# Fitting an antibody to a WYL domain surface

A surface that mixes exposed aromatic rings, polar side chains and open backbone poses a chemical problem: a binder must cover the greasy parts without leaving polar groups buried and unpaired. Here that surface belongs to a WYL domain-containing protein from Secundilactobacillus, and the binder is an antibody Fv. Every structure and binding outcome below comes from computer prediction, not measurement.

Target sequence: MLPGGKKINYKFRYWAYPQTALDKLPNSRVTHTYPDGSVDIEGADLGAQGALLWVLSQGKNLKVIRPQSLVDLVKANLKATLAFYEDDAE

Starting antibody: VH: QVQLQQPGAELVKPGASVKLSCKASGYTETIYDTNWVKQRPGQGLEWIGNILTGDDVTNYNERFKSKATLTVDTSSSTAYMQLSSLTSDDSAVYYCARGEDSETPFAYWGQGTLVTVSA VL: EIVMTQAAPSVPVTPGESVSISCRSSKSLLDFRGNTALYWFLQRPGQSPQLLIYRASNRHSGVPDRFSGSGSGTAFTLRISRVEAEDVGVYYCLQAVEDTATFGAGTKLELK

In silico complex, binder last:
Amino acid sequence: MLPGGKKINYKFRYWAYPQTALDKLPNSRVTHTYPDGSVDIEGADLGAQGALLWVLSQGKNLKVIRPQSLVDLVKANLKATLAFYEDDAE
Amino acid sequence: QVQLQQPGAELVKPGASVKLSCKASGYTETIYDTNWVKQRPGQGLEWIGNILTGDDVTNYNERFKSKATLTVDTSSSTAYMQLSSLTSDDSAVYYCARGEDSETPFAYWGQGTLVTVSA
Amino acid sequence: EIVMTQAAPSVPVTPGESVSISCRSSKSLLDFRGNTALYWFLQRPGQSPQLLIYRASNRHSGVPDRFSGSGSGTAFTLRISRVEAEDVGVYYCLQAVEDTATFGAGTKLELK
């Protein structure tokens, strides 16, 4: 169970094994299945900080569809993180 | 090793319905997708739709939404496709297929069920 | 809907030769993760389809290395080097980038 804080209702597109996400996200469910084997996963009442940490851990296997507030946090975190390494690419 | 078992043939009359089965064995996951594919004699392959076991979520090719209904019995690891209001255009081999993992869809195929619709 | 085109309905080949089978899509098959959702199958006479190549260029387990896939965007090629008699059958491409999947019409590989 992810820790508390502000609660969110969410929808993710998920390309790894669906059971991995369903085990991590209490009361989540699959709401759509795609021919490539990926799924949409929805749920409610998830702590926003724990959600951010887990979402970031999944890399490109997970796309946040909603809420926009979580999308914005993911984008900000990834942008800031990428900036640490941009001078190193030279 | 994953295996998908389908009955070999079904002979049905126009206007009737038929329910095709696809029994999975040899896998360890409780949630997996099952795809259904149509092949008319001498013709190519058409994707009908898929169903995710465990959550019973379906996704259909628009051309088959009024023809096919996908269901699953998770206790028996069996997926079903019901075809309704059968016509001669529905005479075909129907395959089920399952992914190996989330990166490799359509990795395992059943032997197919030949549906023959005759007056 | 994405249209998948395999322009050649059949390709004759002599055993030991190499052959290429083409597939084109009406839209890019690049998914959100940067993978190309293009798959190749072989259906031998009287058999179920068999997955050969996933994500445009990856051989499925047990597929001989004389099969290779290439291409990106909207144009794709399956290459079979040193064709053997067991390679006879119909080859299909499949896209799975969007909400629905679409097969090409198939290309039959025939021995001369």

Numbering runs sequentially along each chain, not by an antibody convention. Each mutant is compared with the parent sequence, meaning the best design so far.

## The target's Pro35 loop and CDR-H1

Light-chain Ala96 rests against the target's Pro35 and Asp36. Should leucine in its place go into the affinity-maturation round?

Yes; it is predicted to boost binding, and it joins the parent sequence. Leucine touches the same residues and probably fills the space beside the proline ring more completely. Heavy-chain contacts also shift, with Asn50 gaining a hydrogen bond to target Thr33, so the benefit may not be purely local.

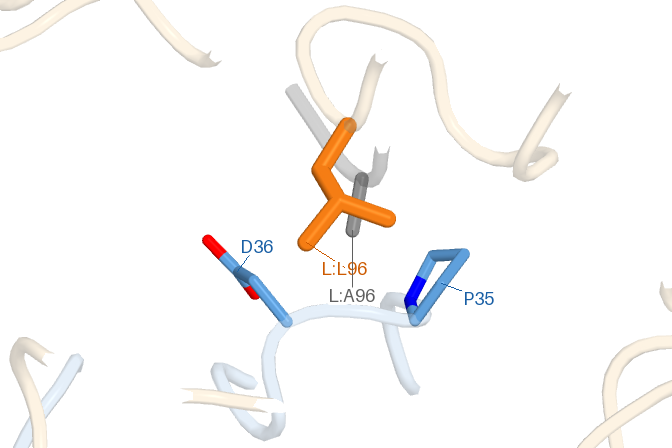
Leucine (orange) in place of light-chain Ala96 (gray), with the target's Pro35 and Asp36 (blue). Throughout, dashed lines are the polar contacts of just the one model drawn; the text follows the consensus of the predictions, so the two can differ.

Heavy-chain Tyr32 lies against the target's Tyr17 and Pro18. True or false: leucine in its place would boost affinity?

False; predicted affinity stays level, and tyrosine remains. Leucine makes no lasting contact with the target, which suggests that the ring's packing adds little.

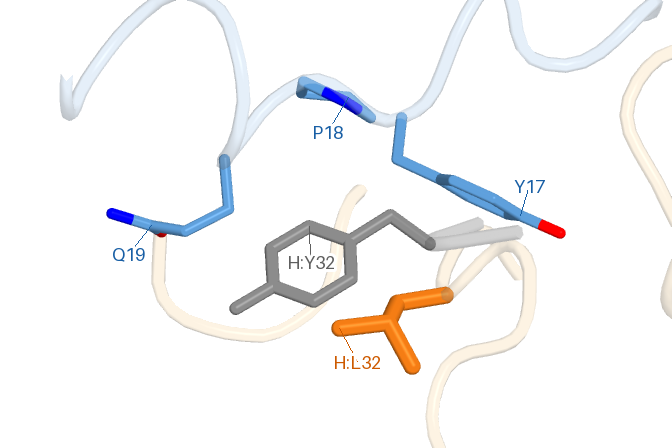
Leucine in place of heavy-chain Tyr32, with target Tyr17, Pro18 and Gln19.

Heavy-chain Asp33 only grazes the target's Thr33, Tyr34, Pro35 and Gly37. Is the antibody a worse binder with isoleucine in its place?

No, it is predicted to bind better, and the mutation is kept. Isoleucine settles against Thr33 and Gly37. A carboxylate is costly to shield from water without a partner, whereas a branched hydrocarbon likely suits threonine's methyl group and the flat glycine backbone.

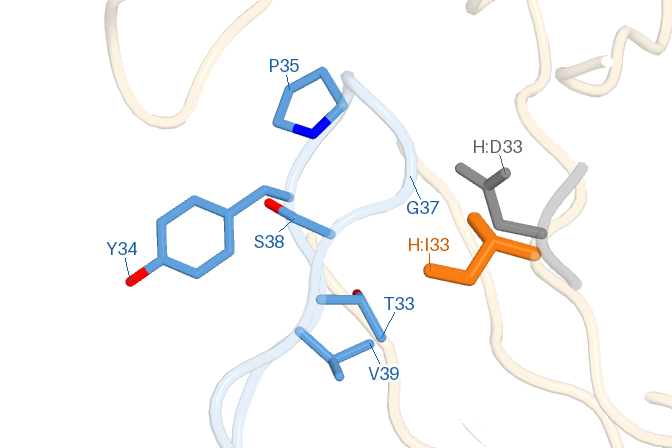
Isoleucine in place of heavy-chain Asp33, with the target stretch from Thr33 to Val39.

## The edges of CDR-H2 and CDR-H3

Heavy-chain Thr58 just brushes the target's Thr33. What is the binding outcome of serine in its place?

The model shows no meaningful shift, so threonine stays. Serine is equally distant, and the missing methyl group apparently has no role in binding.

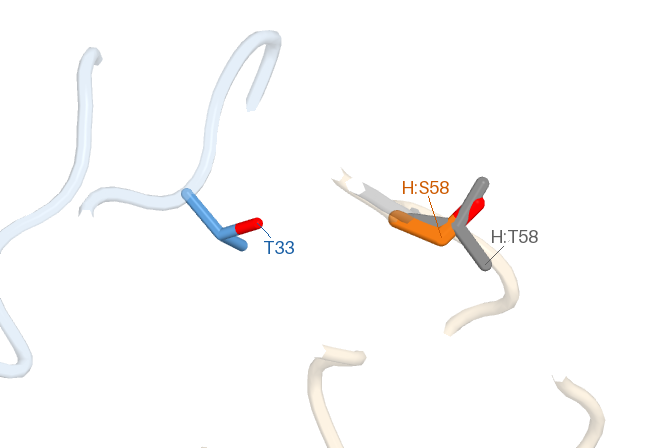
Serine in place of heavy-chain Thr58, with target Thr33.

Heavy-chain Asp101 now makes only glancing contact with the target's Tyr17. Is tyrosine in its place a help, a hindrance or neither?

Neither, by prediction, and aspartate is retained. The new ring does lean on Tyr17, but an added contact need not bring a net gain.

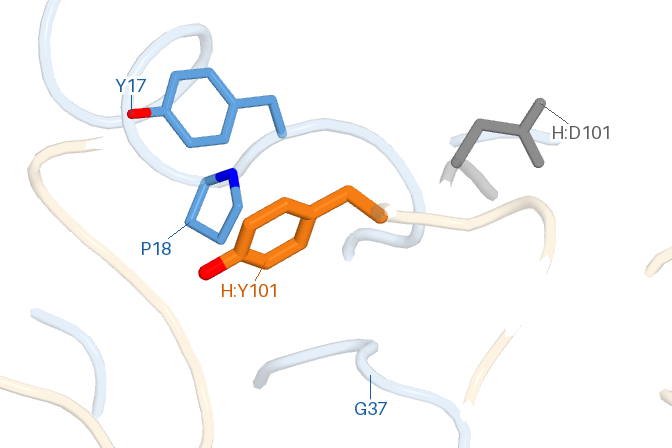
Tyrosine in place of heavy-chain Asp101, with target Tyr17, Pro18 and Gly37.

Heavy-chain Thr58 and Glu100 skim the target's Thr33 and Tyr17, respectively. Is there any benefit from isoleucine in place of Thr58 together with glutamine in place of Glu100?

No benefit and no harm are predicted, and the parent sequence stands. Both replacements remain on the fringe, where polarity and charge seem to matter little.

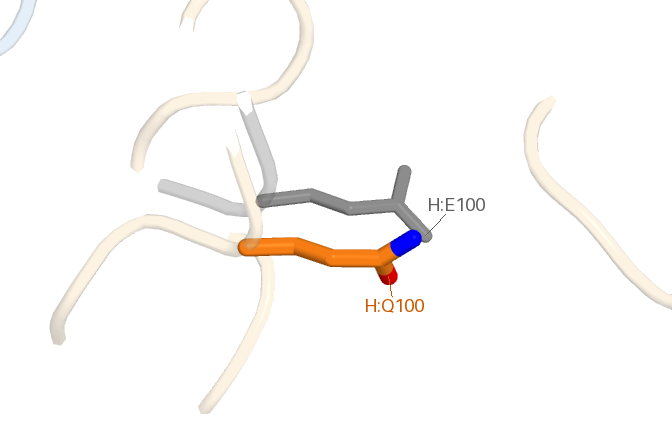
Glutamine in place of heavy-chain Glu100, with no target residue near enough to draw.

## Around the target's Trp15

Light-chain Phe32 touches the target's Lys63, while light-chain Arg33 covers Trp15 and hydrogen-bonds to Lys60 and Asn61. Should leucine in place of Phe32, with glycine in place of Arg33, go forward?

It is optional; predicted binding seems unaffected, and the pair is left out. Both new residues are nearly out of the target's reach, while heavy-chain Ile31 and Leu52 gain contacts on the target helix bearing Pro18, Gln19 and Leu22. Those gains may offset the loss, or the arginine may matter less than its contacts imply.

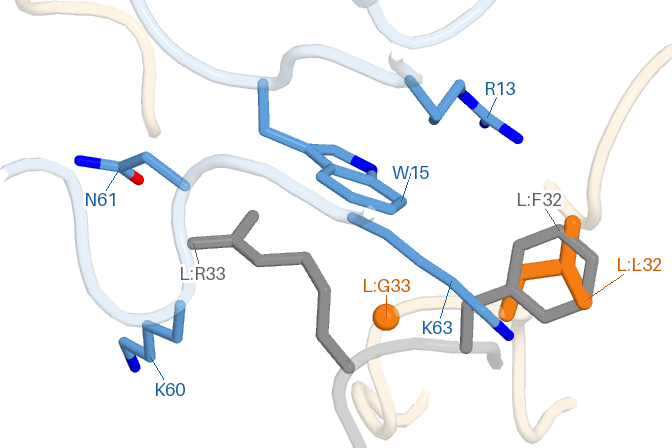
Leucine and glycine in place of light-chain Phe32 and Arg33, with target Arg13, Trp15, Lys60, Asn61 and Lys63.

Heavy-chain Ser102 sits against the target's Trp15, and light-chain Phe32 against Lys63. True or false: proline in place of Ser102, with isoleucine in place of Phe32, would raise affinity?

True, computed affinity goes up, and both mutations enter the parent sequence. Proline meets Ala16 and Tyr17, while isoleucine takes over at Trp15. Proline may stiffen CDR-H3, and both offer hydrocarbon to an aromatic patch, but neither can be credited alone.

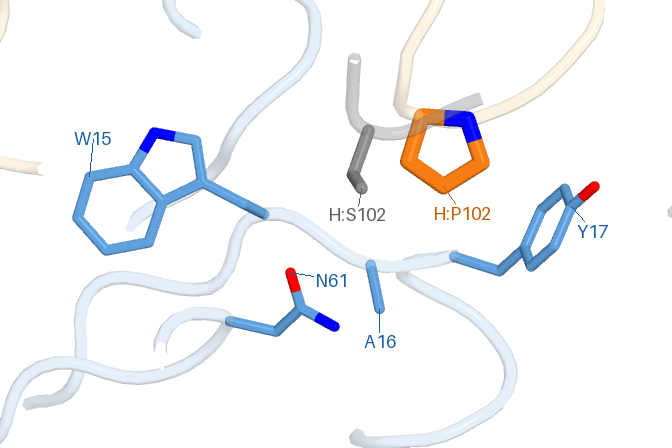
Proline in place of heavy-chain Ser102, with target Trp15, Ala16, Tyr17 and Asn61.

## Along the target's Val30 to Tyr34 strand

Heavy-chain Leu52 contacts the target's Val30. Does phenylalanine in its place make a worse binder than the parent sequence?

No, it is expected to bind about the same, and leucine stays. The ring additionally reaches Pro18, Leu22 and Thr33, but heavy-chain Thr30 loses its hydrogen bond to target Gln19. Gains and losses may cancel.

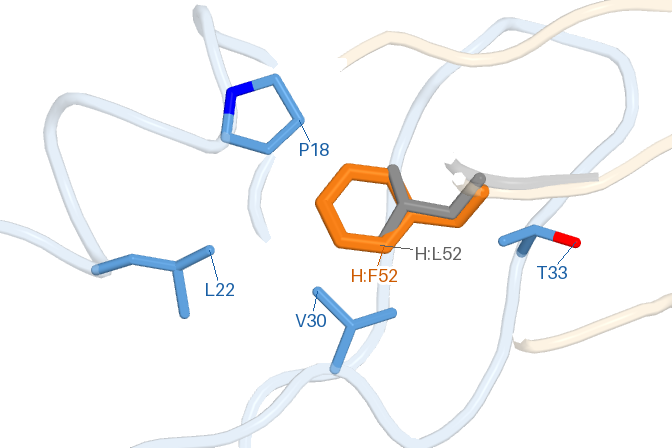
Phenylalanine in place of heavy-chain Leu52, with target Pro18, Leu22, Val30 and Thr33.

Heavy-chain Asn50 hydrogen-bonds to the target's Thr33 and the backbone of Tyr34. What happens to binding with tyrosine in its place?

A large reduction is predicted, and the mutant is dropped. The model cannot place it on the target with confidence, so its contacts are unknown. Plausibly, the bulky ring neither fits this space nor reproduces the small amide's hydrogen bonding.

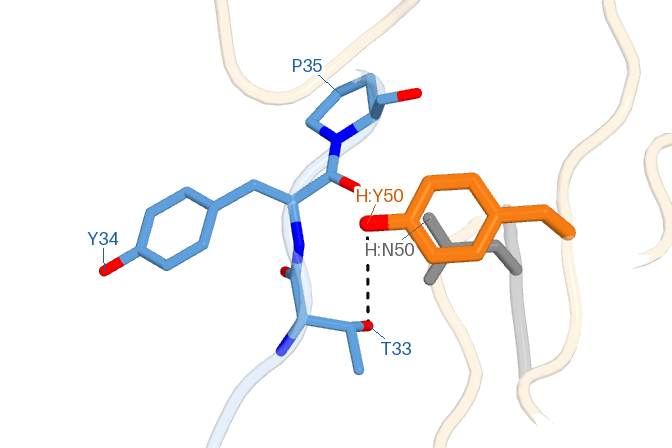
Tyrosine in place of heavy-chain Asn50, with target Thr33, Tyr34 and Pro35.

Light-chain Asp99 hydrogen-bonds to the target's His32 and nestles against it and Tyr34. What is the verdict on serine in its place?

It is a predicted hindrance, so aspartate stays. Serine keeps the packing but loses the hydrogen bond, and new heavy-chain contacts with Thr33 and Pro35 do not compensate. The carboxylate is probably the better partner for histidine, especially if that ring carries some positive charge.

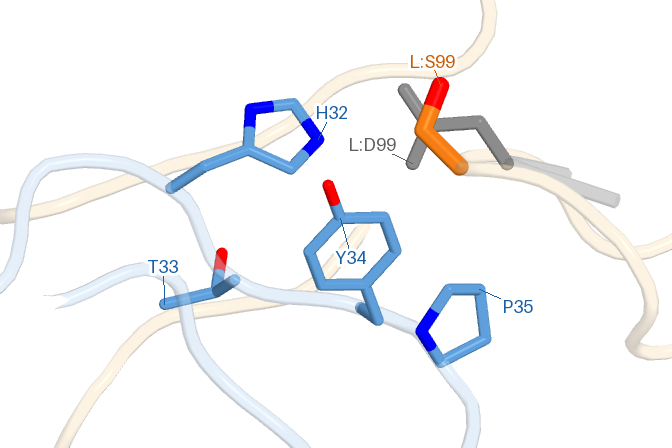
Serine in place of light-chain Asp99, with target His32, Thr33, Tyr34 and Pro35.

Heavy-chain Val57 lies across the target's Val30, His32 and Thr33. Does methionine in its place bring any benefit?

None; it is a liability in the model and is discarded. Methionine keeps those contacts and adds Thr31, so lost contact does not explain the result. A long, flexible side chain may fit the strand less snugly than a short, branched one.

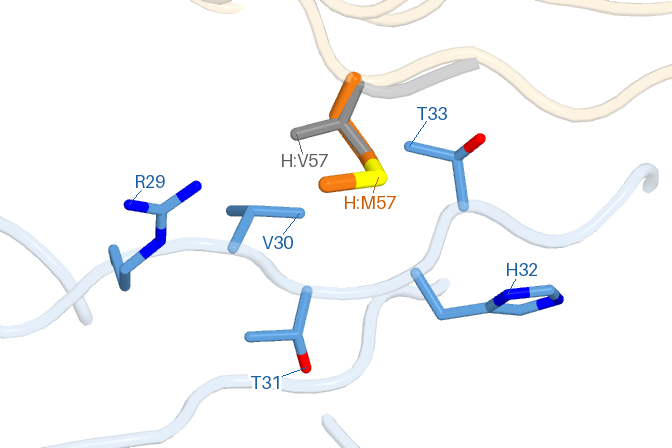
Methionine in place of heavy-chain Val57, with the target strand from Arg29 to Thr33.

Heavy-chain Val57 has those same strand contacts, and heavy-chain Phe106 hardly reaches the target's Pro35. Should threonine in place of Val57, with leucine in place of Phe106, be taken forward?

Either choice would do; modelled binding is about the same, and the parent sequence is unchanged. Threonine preserves valine's shape and packing and adds a hydrogen bond to the Val30 backbone, while leucine has no stable target contact. This fits a preference for compactness at position 57, though the mutations could mask each other.

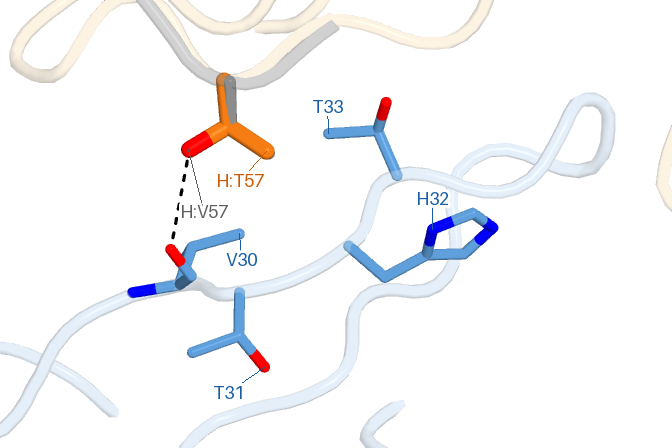
Threonine in place of heavy-chain Val57, with target Val30, Thr31, His32 and Thr33.

## Beside the target's Asp36 and Val30

Light-chain Leu96 presses on the target's Pro35 and Asp36. True or false: tyrosine in its place would strengthen binding?

False; predicted affinity falls sharply, and leucine is retained. Tyrosine touches the same residues, while heavy-chain Thr30 loses its hydrogen bond to target Gln19. With leucine beating both alanine and tyrosine, the likely explanation is a space of limited size, where a rigid ring disturbs the wider fit.

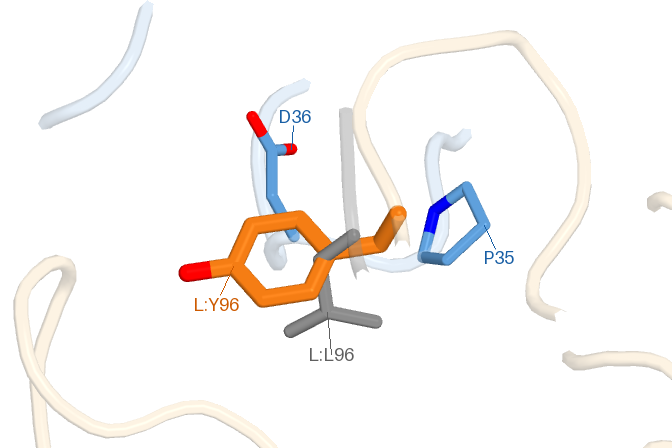
Tyrosine in place of light-chain Leu96, with target Pro35 and Asp36.

Heavy-chain Leu52 touches the target's Val30, and heavy-chain Pro105 touches Asp36. Is the antibody worse with phenylalanine in place of Leu52 and tyrosine in place of Pro105?

Yes, it is predicted to bind worse, and neither is adopted. Phenylalanine spreads as before, again with loss of the hydrogen bond to Gln19, and tyrosine contacts Asp36 and Gly37. Since phenylalanine alone is neutral, suspicion falls on the tyrosine, which may crowd the target loop or remove proline's restraint on CDR-H3.

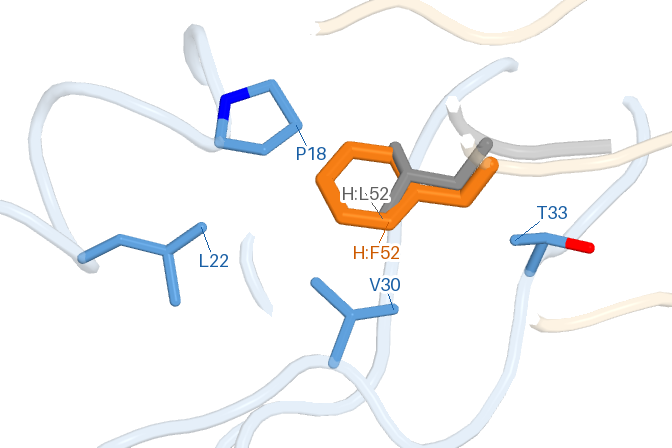
Phenylalanine in place of heavy-chain Leu52, with target Pro18, Leu22, Val30 and Thr33.

Heavy-chain Asp55 is only loosely in touch with the target's Val30. What comes of asparagine in its place?

No real shift is predicted, and aspartate remains. Asparagine merely brushes Arg29 and Val30, so the charge here appears dispensable.

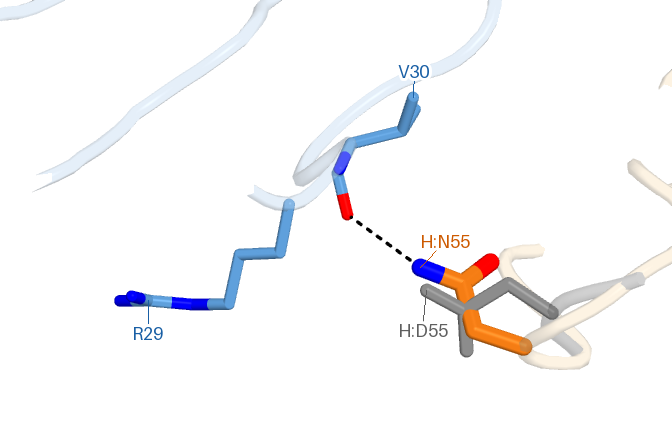
Asparagine in place of heavy-chain Asp55, with target Arg29 and Val30.

## The whole interface

The best design carries light-chain Ile32 and Leu96 and heavy-chain Ile33 and Pro102. It is predicted to bind far better than the starting antibody, with a confidently modelled interface.

Final antibody: VH: QVQLQQPGAELVKPGASVKLSCKASGYTETIYITNWVKQRPGQGLEWIGNILTGDDVTNYNERFKSKATLTVDTSSSTAYMQLSSLTSDDSAVYYCARGEDPETPFAYWGQGTLVTVSA VL: EIVMTQAAPSVPVTPGESVSISCRSSKSLLDIRGNTALYWFLQRPGQSPQLLIYRASNRHSGVPDRFSGSGSGTAFTLRISRVEAEDVGVYYCLQLVEDTATFGAGTKLELK

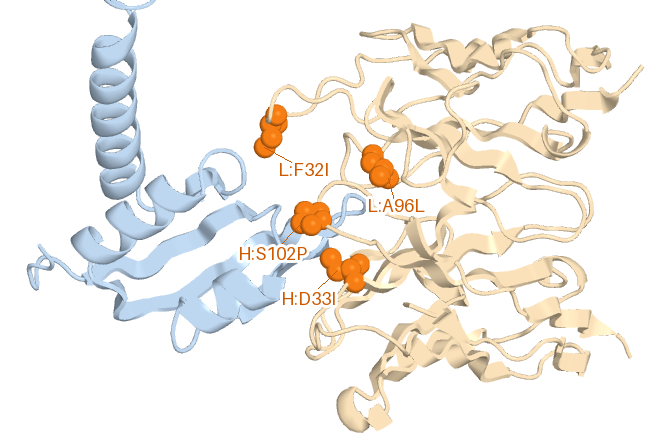
The final complex, with the target pale blue, the antibody pale orange and side chains that differ from the start as orange spheres.

The predictions favor medium-sized aliphatic side chains around the target's Thr33 to Gly37 stretch: leucine at light-chain 96 and isoleucine at heavy-chain 33. They also favor heavy-chain Pro102 and light-chain Ile32, as a pair, over the target's Trp15 to Tyr17. Along the target strand, they favor keeping the small amide of heavy-chain Asn50 for Thr33 and the Tyr34 backbone, the carboxylate of light-chain Asp99 for His32, and a short, branched residue at heavy-chain 57.

They argue against tyrosine at heavy-chain 50, light-chain 96 and probably heavy-chain 105, against methionine at heavy-chain 57, and against serine at light-chain 99. In these models, the target rewards a close fit and well-placed polar partners more than added bulk.